# An antibody Fv against a gamma-butyrobetaine hydroxylase-like domain

The target is a gamma-butyrobetaine hydroxylase-like N-terminal domain-containing protein from Hyphomicrobiales, possibly just one domain of it.

Target sequence: MTAPKELRVSKDRKLLTVTFPGHQPFELPAELLRVASPSAEVQGHSPEQRVTVPGKRDVAILKIEPVGNYAVRITFDDFHDTGIFTWNYLHTLGHEKDARWNAYLAELDEKGLSRDR

The binder is an antibody Fv with a heavy chain (HC) and a light chain (LC).

Starting sequences: VH: EVQLVESGGGLVQPGGSLRLSCVASGLTSGGYPMSWVRQAPGKGLEWVSAIFSGGAYKYYSDSVKGRFTISRDSSMNTLYLQMDSLRVEDTAVYFCARLVSYVGVFVTVDEPDEGYWGQGTLVTVSS VL: QSVVTQPPSVSAAPGQKVTISCSGGSFNFGGNYVSWYQQLPGTAPKLLIYDDDKRESGIPDRFSGSKSGTSATLDITGLQTGDEADYYCGTIDFSLKQWVFGGGTKLTVL

Folding the sequences together gives this model.
């Protein structure tokens, strides 16, 4: 996956817009990025260990830093910083945004959890 | 035209309490992090506390943990610092500020509302 | 954790250049963004530089910031008497989840 030509963070730090060359921009909410973080804290070391992360409605992006030529590390204002978001993963999140978001909301409801702290 | 205006400073005895307020105007969103920074007479700047994500995350310097509480009202226009168990070393001018904390060398940020400071309010802790 | 330090004072004549350093000893600035603030006598601080080297709106280009892995610097060229102030660097210590300021540097223009 080629690197994006632009990463743009909104004024309120709650939206990351990713523009790949030749493609329309993807708008990725910080909450989605946080709860779908590729870190071991969220994903575990196997699919069976994945965690449904509650209480992140208000999370915002604090820092984005490059990792090699293939990814970024995103730090959120809850100081979660262990997620390495590859270009391919950002592209996948962009295309699967609505489906992943709806699945997350269903998981919260099923487990009696909430987006609120 | 962002403006930050602090109030609530004054003279208080050790062990006393004060509540500082900071009224913000000209901000377009309440999601921005806000901070209290203090400056003792003749000394440098010392960060005191910050509040992130509309009040969801609150952080404190070690010197004030357990004694000070940061909060925001529901309108997000007013920032508070509740100061309890005050000590002489808490004597300072207290500034309300939007401190800069951004963000990647190749990341475009929409024009940020940051780097603003109020005029400060003096807190004197003395017997 | 590292203490962020600045020289307590610097001085130079009008028209000259000064460099104000901000160092953390073992603290690694390579992963942390640095901001610089000017505090004129009797006033609140004002943002000069954010994200290591970006000037805030309205700041003249004779103010510039830079960073290496162990230190950050503020350069001021073409010194003017109105530049006489205290200067602070600031950063987030992500391990402590705290903002940290340097001790401040008093600039005197002689």
């Amino acid at each position: 996956m080629t690197a994006p030509k632009e990463l743009r963070v909104s004024k309120d730090r709650k939206l990351l817009t990713v523009t790949f060359p030749g493609h329309q921009p993807f708008e990725l909410p910080a909450e989605l990025l946080r709860v779908a973080s590729p870190s071991a804290e969220v994903q575990g070391h196997s699919p069976e260990q994945r965690v449904t992360v509650p209480g992140k409605r208000d999370v915002a992006i604090l820092k984005i830093e490059p990792v090699g030529n293939y990814a970024v590390r995103i730090t959120f204002d809850d100081f979660h910083d262990t997620g390495i978001f590859t270009w391919n993963y950002l592209h996948t999140l962009g295309h699967e945004k609505d489906a992943r978001w709806n699945a997350y909301l269903a998981e919260l409801d099923e487990k009696g959890l909430s987006r609120d702290r | 035209e962002v403006q930050l205006v602090e109030s609530g400073g004054g003279l208080v005895q050790p062990g006393g309490s004060l509540r500082l307020s900071c009224v913000a105007s000209g901000l377009t969103s309440g999601g921005y992090p806000m901070s209290w920074v203090r400056q003792a007479p003749g000394k440098g700047l010392e960060w005191v506390s910050a509040i992130f994500s509309g009040g969801a995350y609150k952080y404190y310097s070690d010197s004030v943990k357990g004694r000070f509480t940061i909060s925001r009202d529901s309108s997000m226009n007013t920032l508070y610092l509740q100061m309890d168990s005050l000590r002489v070393e808490d004597t300072a001018v207290y500034f309300c500020a939007r401190l800069v904390s951004y963000v990647g060398v190749f990341v475009t940020v929409d024009e940020p509302d940051e780097g603003y400071w109020g005029q400060g309010t003096l807190v004197t802790v003395s017997s | 954790q590292s203490v962020v330090t600045q020289p307590p004072s610097v001085s130079a004549a009008p028209g000259q250049k000064v460099t104000i350093s901000c160092s953390g000893g073992s603290f690694n600035f390579g992963g942390n963004y640095v901001s610089w603030y000017q505090q004129l006598p009797g006033t609140a601080p004002k943002l000069l530089i954010y994200d290591d080297d970006k000037r805030e709106s309205g700041i003249p280009d004779r103010f510039s910031g830079s960073k290496s892995g162990t230190s950050a610097t503020l350069d001021i060229t073409g010194l003017q008497t109105g530049d006489e102030a205290d200067y602070y660097c600031g950063t987030i210590d992500f391990s402590l989840k705290q903002w940290v300021f340097g001790g401040g540097t008093k600039l005197t223009v002689l």

The target's site spans strand residues E6–V9, L62–P66 and T75, and loop residues S10–K14, G55, K56, D58, V59, D77–F79 and R117. Numbering is sequential along each chain, and residues without an HC or LC label belong to the target.

All structures here are predicted, and every binding outcome is computed from them rather than measured. Each variant is made from, and compared with, the incumbent, the best design so far.

## CDR-H2 and the surrounding loops

Problem: What does HC F52T do to the starting design?

Solution: The variant ranks about the same and is not kept. HC F52 lies against L62 and D77, whereas the smaller threonine reaches only D77. HC S53 loses its hydrogen bonds to D77, while HC Y57 gains one to K56 and LC W99 meets F79. These changes may roughly cancel.

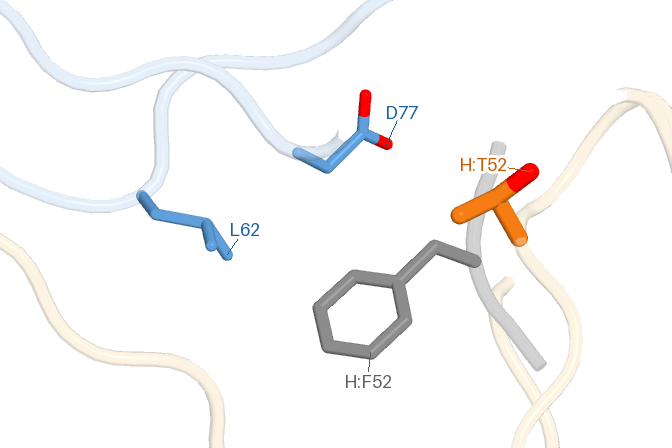
HC F52T near target L62 and D77, with the old side chain gray, the new one orange and target residues blue. Throughout, dashed lines are the polar contacts of just the one model drawn; the text counts only contacts that most of the models share.

Problem: How do HC G31D, Y57L and D110Y fare together with LC F94D?

Solution: They rank far worse, and the complex cannot be modelled reliably. In the incumbent, HC G31 only grazes D12, but HC Y57 covers V59, D77, D78 and R117, HC D110 forms a salt bridge with R8, and LC F94 rests on L62, K63, T75 and F79. Disturbing these anchors at once probably costs too much, though no single mutation can be blamed.

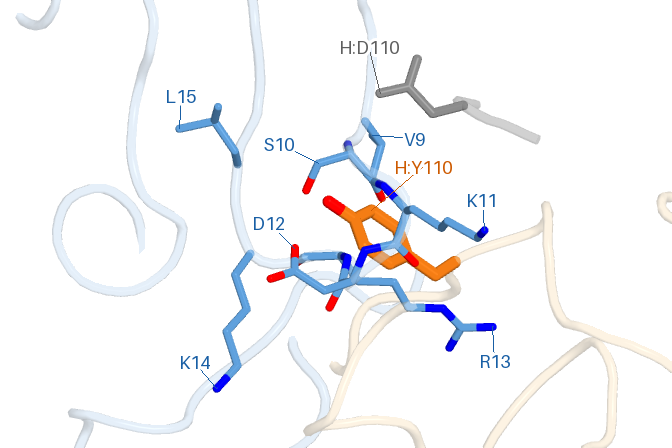
HC D110Y, laid onto the earlier design's pose, beside target V9 through L15.

Problem: What happens with HC Y57D alone?

Solution: It is predicted to weaken binding. The aspartate forms a salt bridge with R117 and still touches D78, but gives up V59 and D77. HC S53 and Y59 also lose hydrogen bonds to the target backbone. The ring's broad coverage seems worth more than the charge pair, and a carboxylate may sit poorly near acidic D77 and D78.

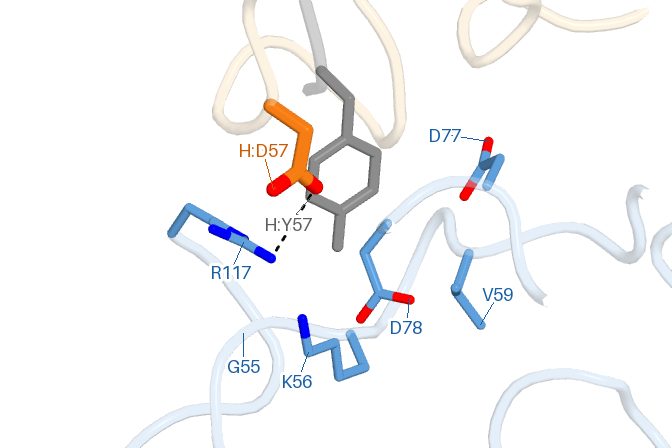
HC Y57D among target K56, V59, D77, D78 and R117.

## CDR-H3 and the target's first strand

Problem: HC V107I and D110E each add one carbon. What is their joint effect?

Solution: They are expected to hurt greatly, and no dependable pose emerges. HC V107 normally nestles against L7, V9 and I64, while HC D110 pairs its charge with R8 and its backbone with V9. Glutamate preserves the charge, so the result suggests that side-chain size matters at one or both positions.

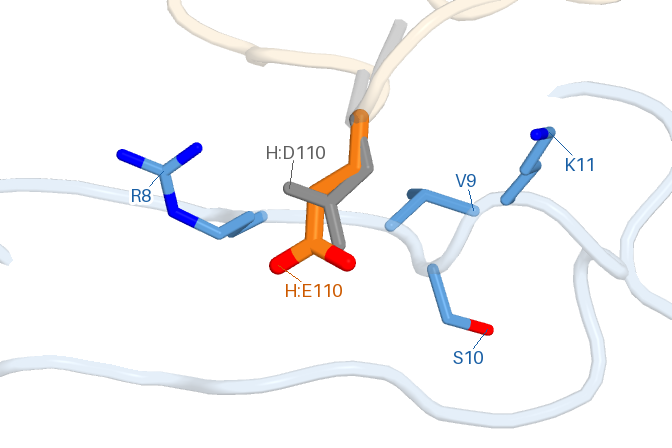
HC D110E beside target R8, V9, S10 and K11.

Problem: Where does a variant with HC Y57N, G104M and D110V plus LC F94E rank?

Solution: It ranks far worse, again with an uncertain pose. The rings of HC Y57 and LC F94 disappear, along with the charge that meets R8. Methionine also adds bulk where HC G104 just brushes I64. Any of these could contribute, although every variant that has lost its pose so far replaces HC D110.

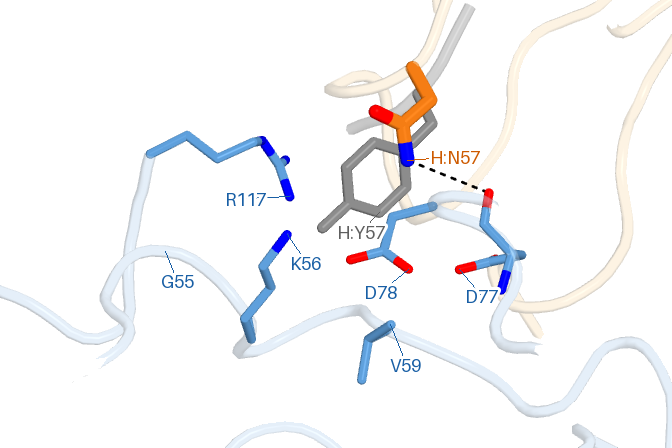
HC Y57N near target K56, V59, D77, D78 and R117.

Problem: What comes of enlarging four side chains through HC Y59W, F106W and V107I and LC G31A?

Solution: The set is predicted to weaken binding. HC W59 still meets F79 but lacks the hydroxyl that bonded to the D77 backbone. HC W106 keeps P66 while losing L7 and W87, and HC I107 keeps L7 and I64 while losing V9. LC A31 preserves the backbone hydrogen bond to K63. The extra bulk appears to fit less well. Since HC V107I allows a pose here, HC D110E becomes the likelier suspect in their earlier pairing.

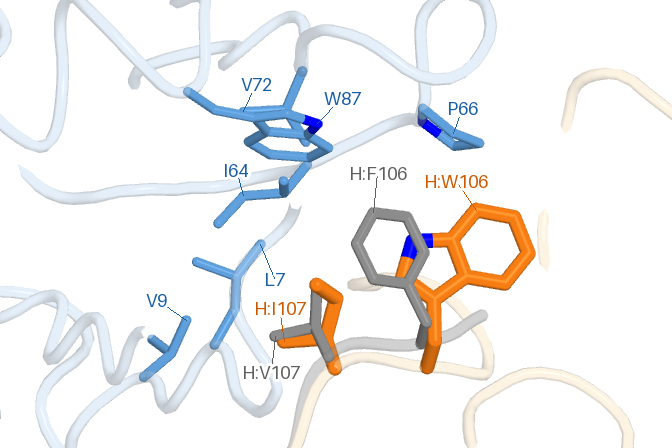
HC V107I and F106W near target L7, V9, I64, P66 and W87.

Problem: How does the design respond to HC S29F, V105P and T108K with LC I92L?

Solution: The variant ranks better and becomes the incumbent. HC K108 retains threonine's backbone hydrogen bonds with L7 and V9 and extends to acidic E6, despite the nearby positive charge of R8. HC F29 and P105 make no lasting target contact, LC L92 touches F79 more lightly than isoleucine did, and HC E114 loses its salt bridge to R13. Reaching E6 is a plausible gain, as is proline stiffening the loop, but neither is tested alone.

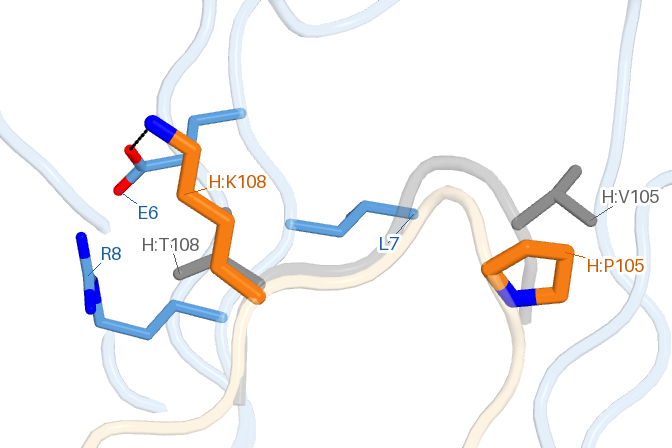
HC T108K and V105P, with target E6, L7 and R8.

## The K11–R13 loop and its flanks

Problem: What follows from HC G31I and S101L?

Solution: The pair is expected to help, and both are carried forward. Where glycine scarcely reached D12, HC I31 lies against K11 and D12. HC S101 hydrogen-bonded to R13, and leucine does so through its backbone, although HC Y32 loses its bond to the K11 backbone. Even charged residues have carbon stems that a nonpolar side chain can cover, which may explain the joint gain.

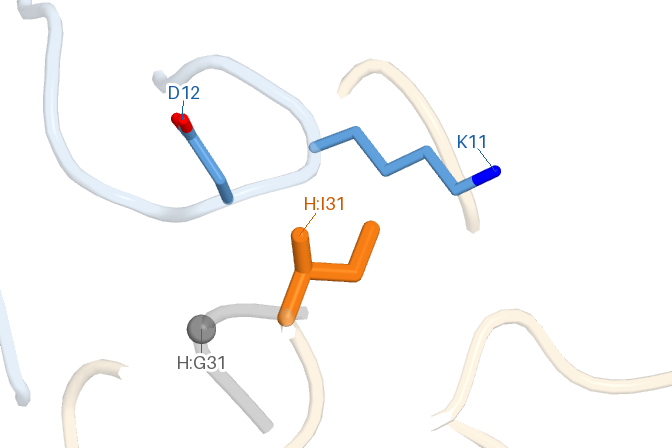
HC G31I beside target K11 and D12, with the old binder laid onto the new pose.

Problem: How do HC K108E and D113Y combine with LC G31R and L92Y?

Solution: The combination ranks worse. In the incumbent, HC K108 forms a salt bridge with E6 and HC D113 with R13. Both vanish, although HC E108 keeps the backbone pairing and HC Y113 leans on R13. LC R31 retains the backbone bond to K63, and LC Y92 makes fuller contact with F79. The lost charge pairs are the likeliest cause.

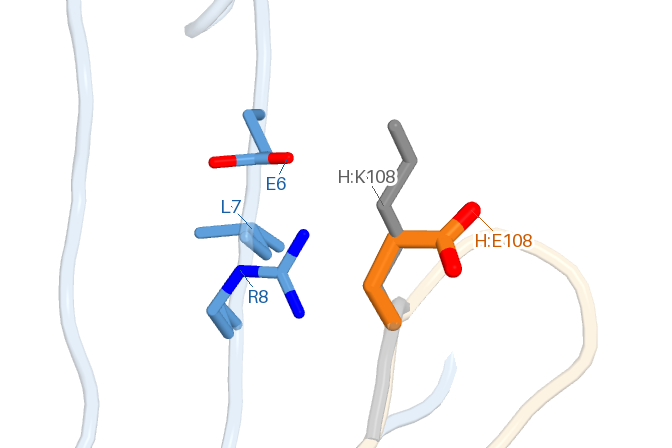
HC K108E next to target E6, L7 and R8.

## Aromatic side chains around L62, P66 and F79

Problem: What is the effect of HC Y59S with LC Y33W?

Solution: They are expected to hurt. Serine is too short to keep either tyrosine's hydrogen bond to the D77 backbone or its contact with F79. LC W33 sits more firmly against K63, apparently without making up the loss. Both variants that replace HC Y59 lose that hydrogen bond and rank worse, though each carries other mutations.

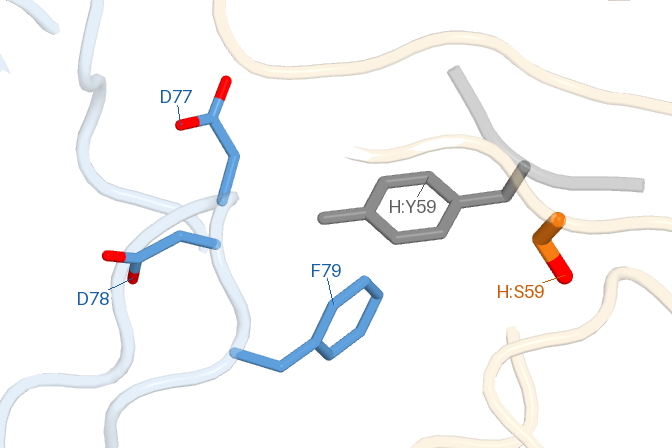
HC Y59S near target D77, D78 and F79.

Problem: Does HC Y102F, which removes a hydroxyl, change the prediction?

Solution: Predicted binding is essentially unchanged, so the incumbent stays. Tyrosine only skims L62 and K63, and phenylalanine skims these and R13. The hydroxyl seems to contribute little.

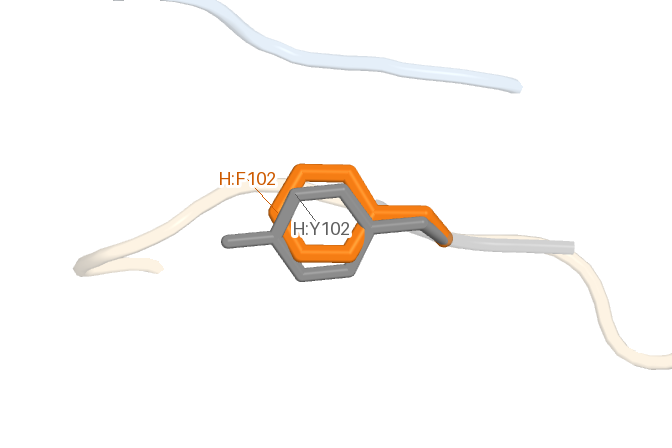
HC Y102F, with no target residue close enough to be drawn.

Problem: How does the pair HC T28V and F106L compare?

Solution: It ranks level with the incumbent and is set aside. HC position 28 makes no steady contact with either side chain. HC F106 by now only brushes L7, and leucine rests against P66 instead. A ring appears dispensable here in this background.

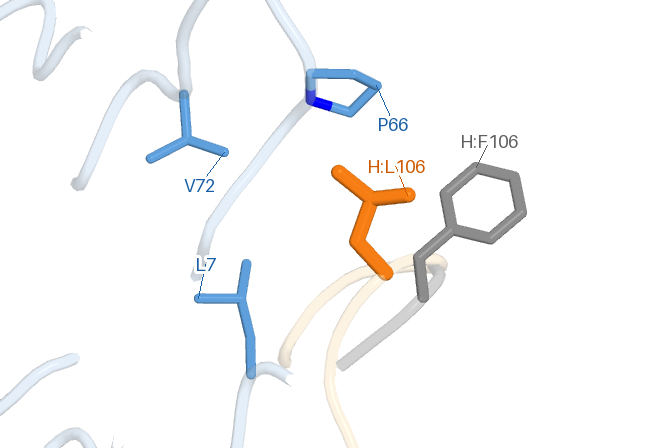
HC F106L near target L7, P66 and V72.

Problem: What does HC F52T do in the present incumbent?

Solution: This time it is predicted to strengthen binding, and it is kept. As before, threonine gives up L62 and holds D77. HC V103 gains contact with R13, while HC S53 loses a hydrogen bond to D77 and HC A56 leaves D58. The contacts do not clearly explain the gain, but a mutation's value evidently can depend on its background.

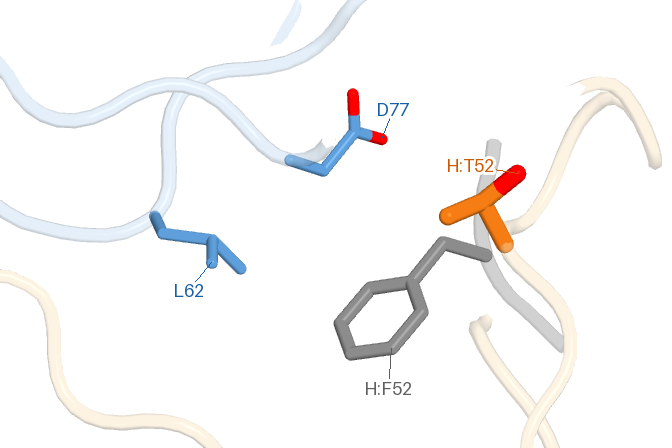
HC F52T beside target L62 and D77.

## The central strand and the light-chain side

Problem: What results from HC V103L with LC K97R?

Solution: The ranking hardly moves, and neither is adopted. Leucine keeps valine's contacts with V9 and R13 and its backbone bond with I64, and adds I61. Arginine lies against F79 as lysine did. Both swaps preserve the existing chemistry, and the added contact brings no evident benefit.

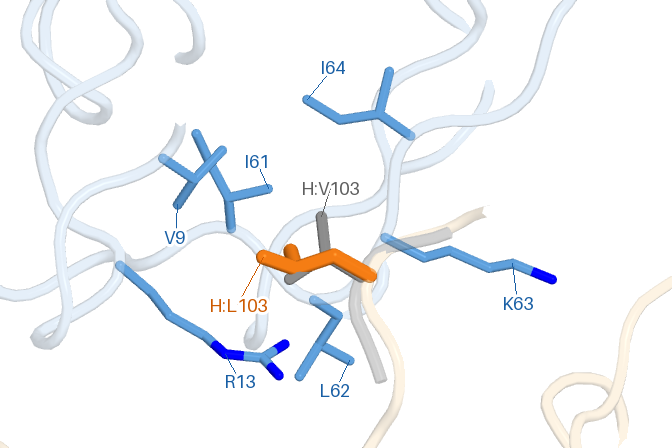
HC V103L among target V9, R13 and I61 through I64.

Problem: How do HC S53A, G54T and L101M perform alongside LC L92T?

Solution: They are predicted to weaken binding sharply. HC A53 loses serine's faint contact with K14, and HC T54 settles against D58, which glycine hardly reached. HC M101 keeps the backbone bond to R13 and adds L62, while LC T92 still meets F79. The contacts do not account for the drop. Replacing a flexible glycine might strain CDR-H2, but that is conjecture.

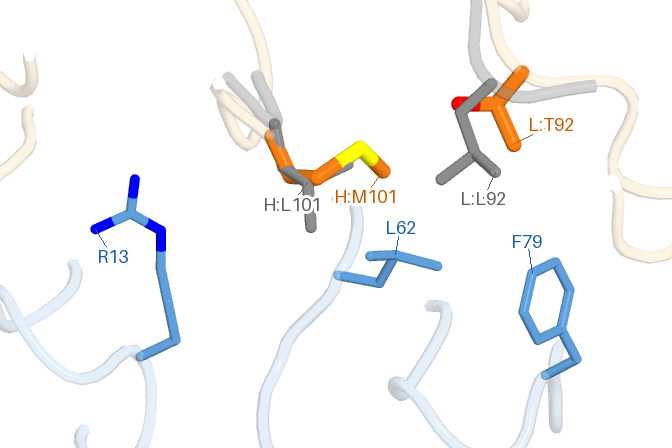
HC L101M and LC L92T near target R13, L62 and F79.

Problem: What does removing a charge with LC D52N do?

Solution: It is expected to make no real difference, and the incumbent stands. Neither side chain at this CDR-L2 position has a steady contact with the target.

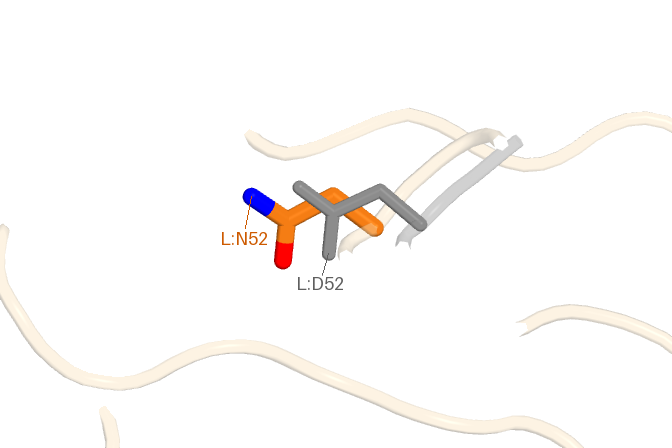
LC D52N, with no target residue near enough to be shown.

## What the target wants from a binder

The best design carries HC S29F, G31I, F52T, S101L, V105P and T108K, plus LC I92L. It ranks far better than the start, and its interface is predicted with confidence.

Final sequences: VH: EVQLVESGGGLVQPGGSLRLSCVASGLTFGIYPMSWVRQAPGKGLEWVSAITSGGAYKYYSDSVKGRFTISRDSSMNTLYLQMDSLRVEDTAVYFCARLVLYVGPFVKVDEPDEGYWGQGTLVTVSS VL: QSVVTQPPSVSAAPGQKVTISCSGGSFNFGGNYVSWYQQLPGTAPKLLIYDDDKRESGIPDRFSGSKSGTSATLDITGLQTGDEADYYCGTLDFSLKQWVFGGGTKLTVL

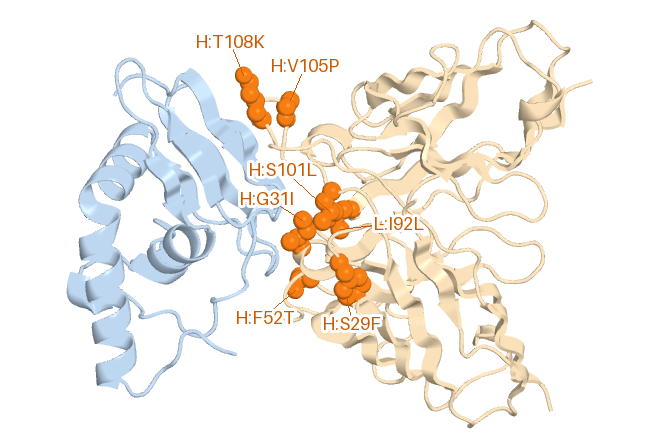
The final complex, with the target pale blue, the binder pale orange and side chains that differ from the start as orange spheres.

The predictions favor a CDR-H3 that pairs backbone to backbone with the target, through HC K108 and D110 at L7 and V9, and HC V103 at I64. Compact HC V107 fits against the nonpolar L7, V9 and I64. Around this core, opposite charges meet: HC K108 with E6, D110 with R8, E111 with K11 and D113 with R13.

Elsewhere they favor tyrosine at HC 57 to cover V59, D77, D78 and R117, and at HC 59 to reach F79 and the D77 backbone. LC F94 supplies a ring across L62, K63, T75 and F79. Nonpolar HC I31 and L101 are favored as a pair, and small HC T52 helps only in the later background.

The predictions argue against aspartate at HC 57. With less certainty, because the mutations come in groups, they also discourage replacing HC D110 or Y59, making LC 94 acidic, enlarging HC 106 and 107, removing the charge partners of E6 and R13, and changing HC S53 and G54.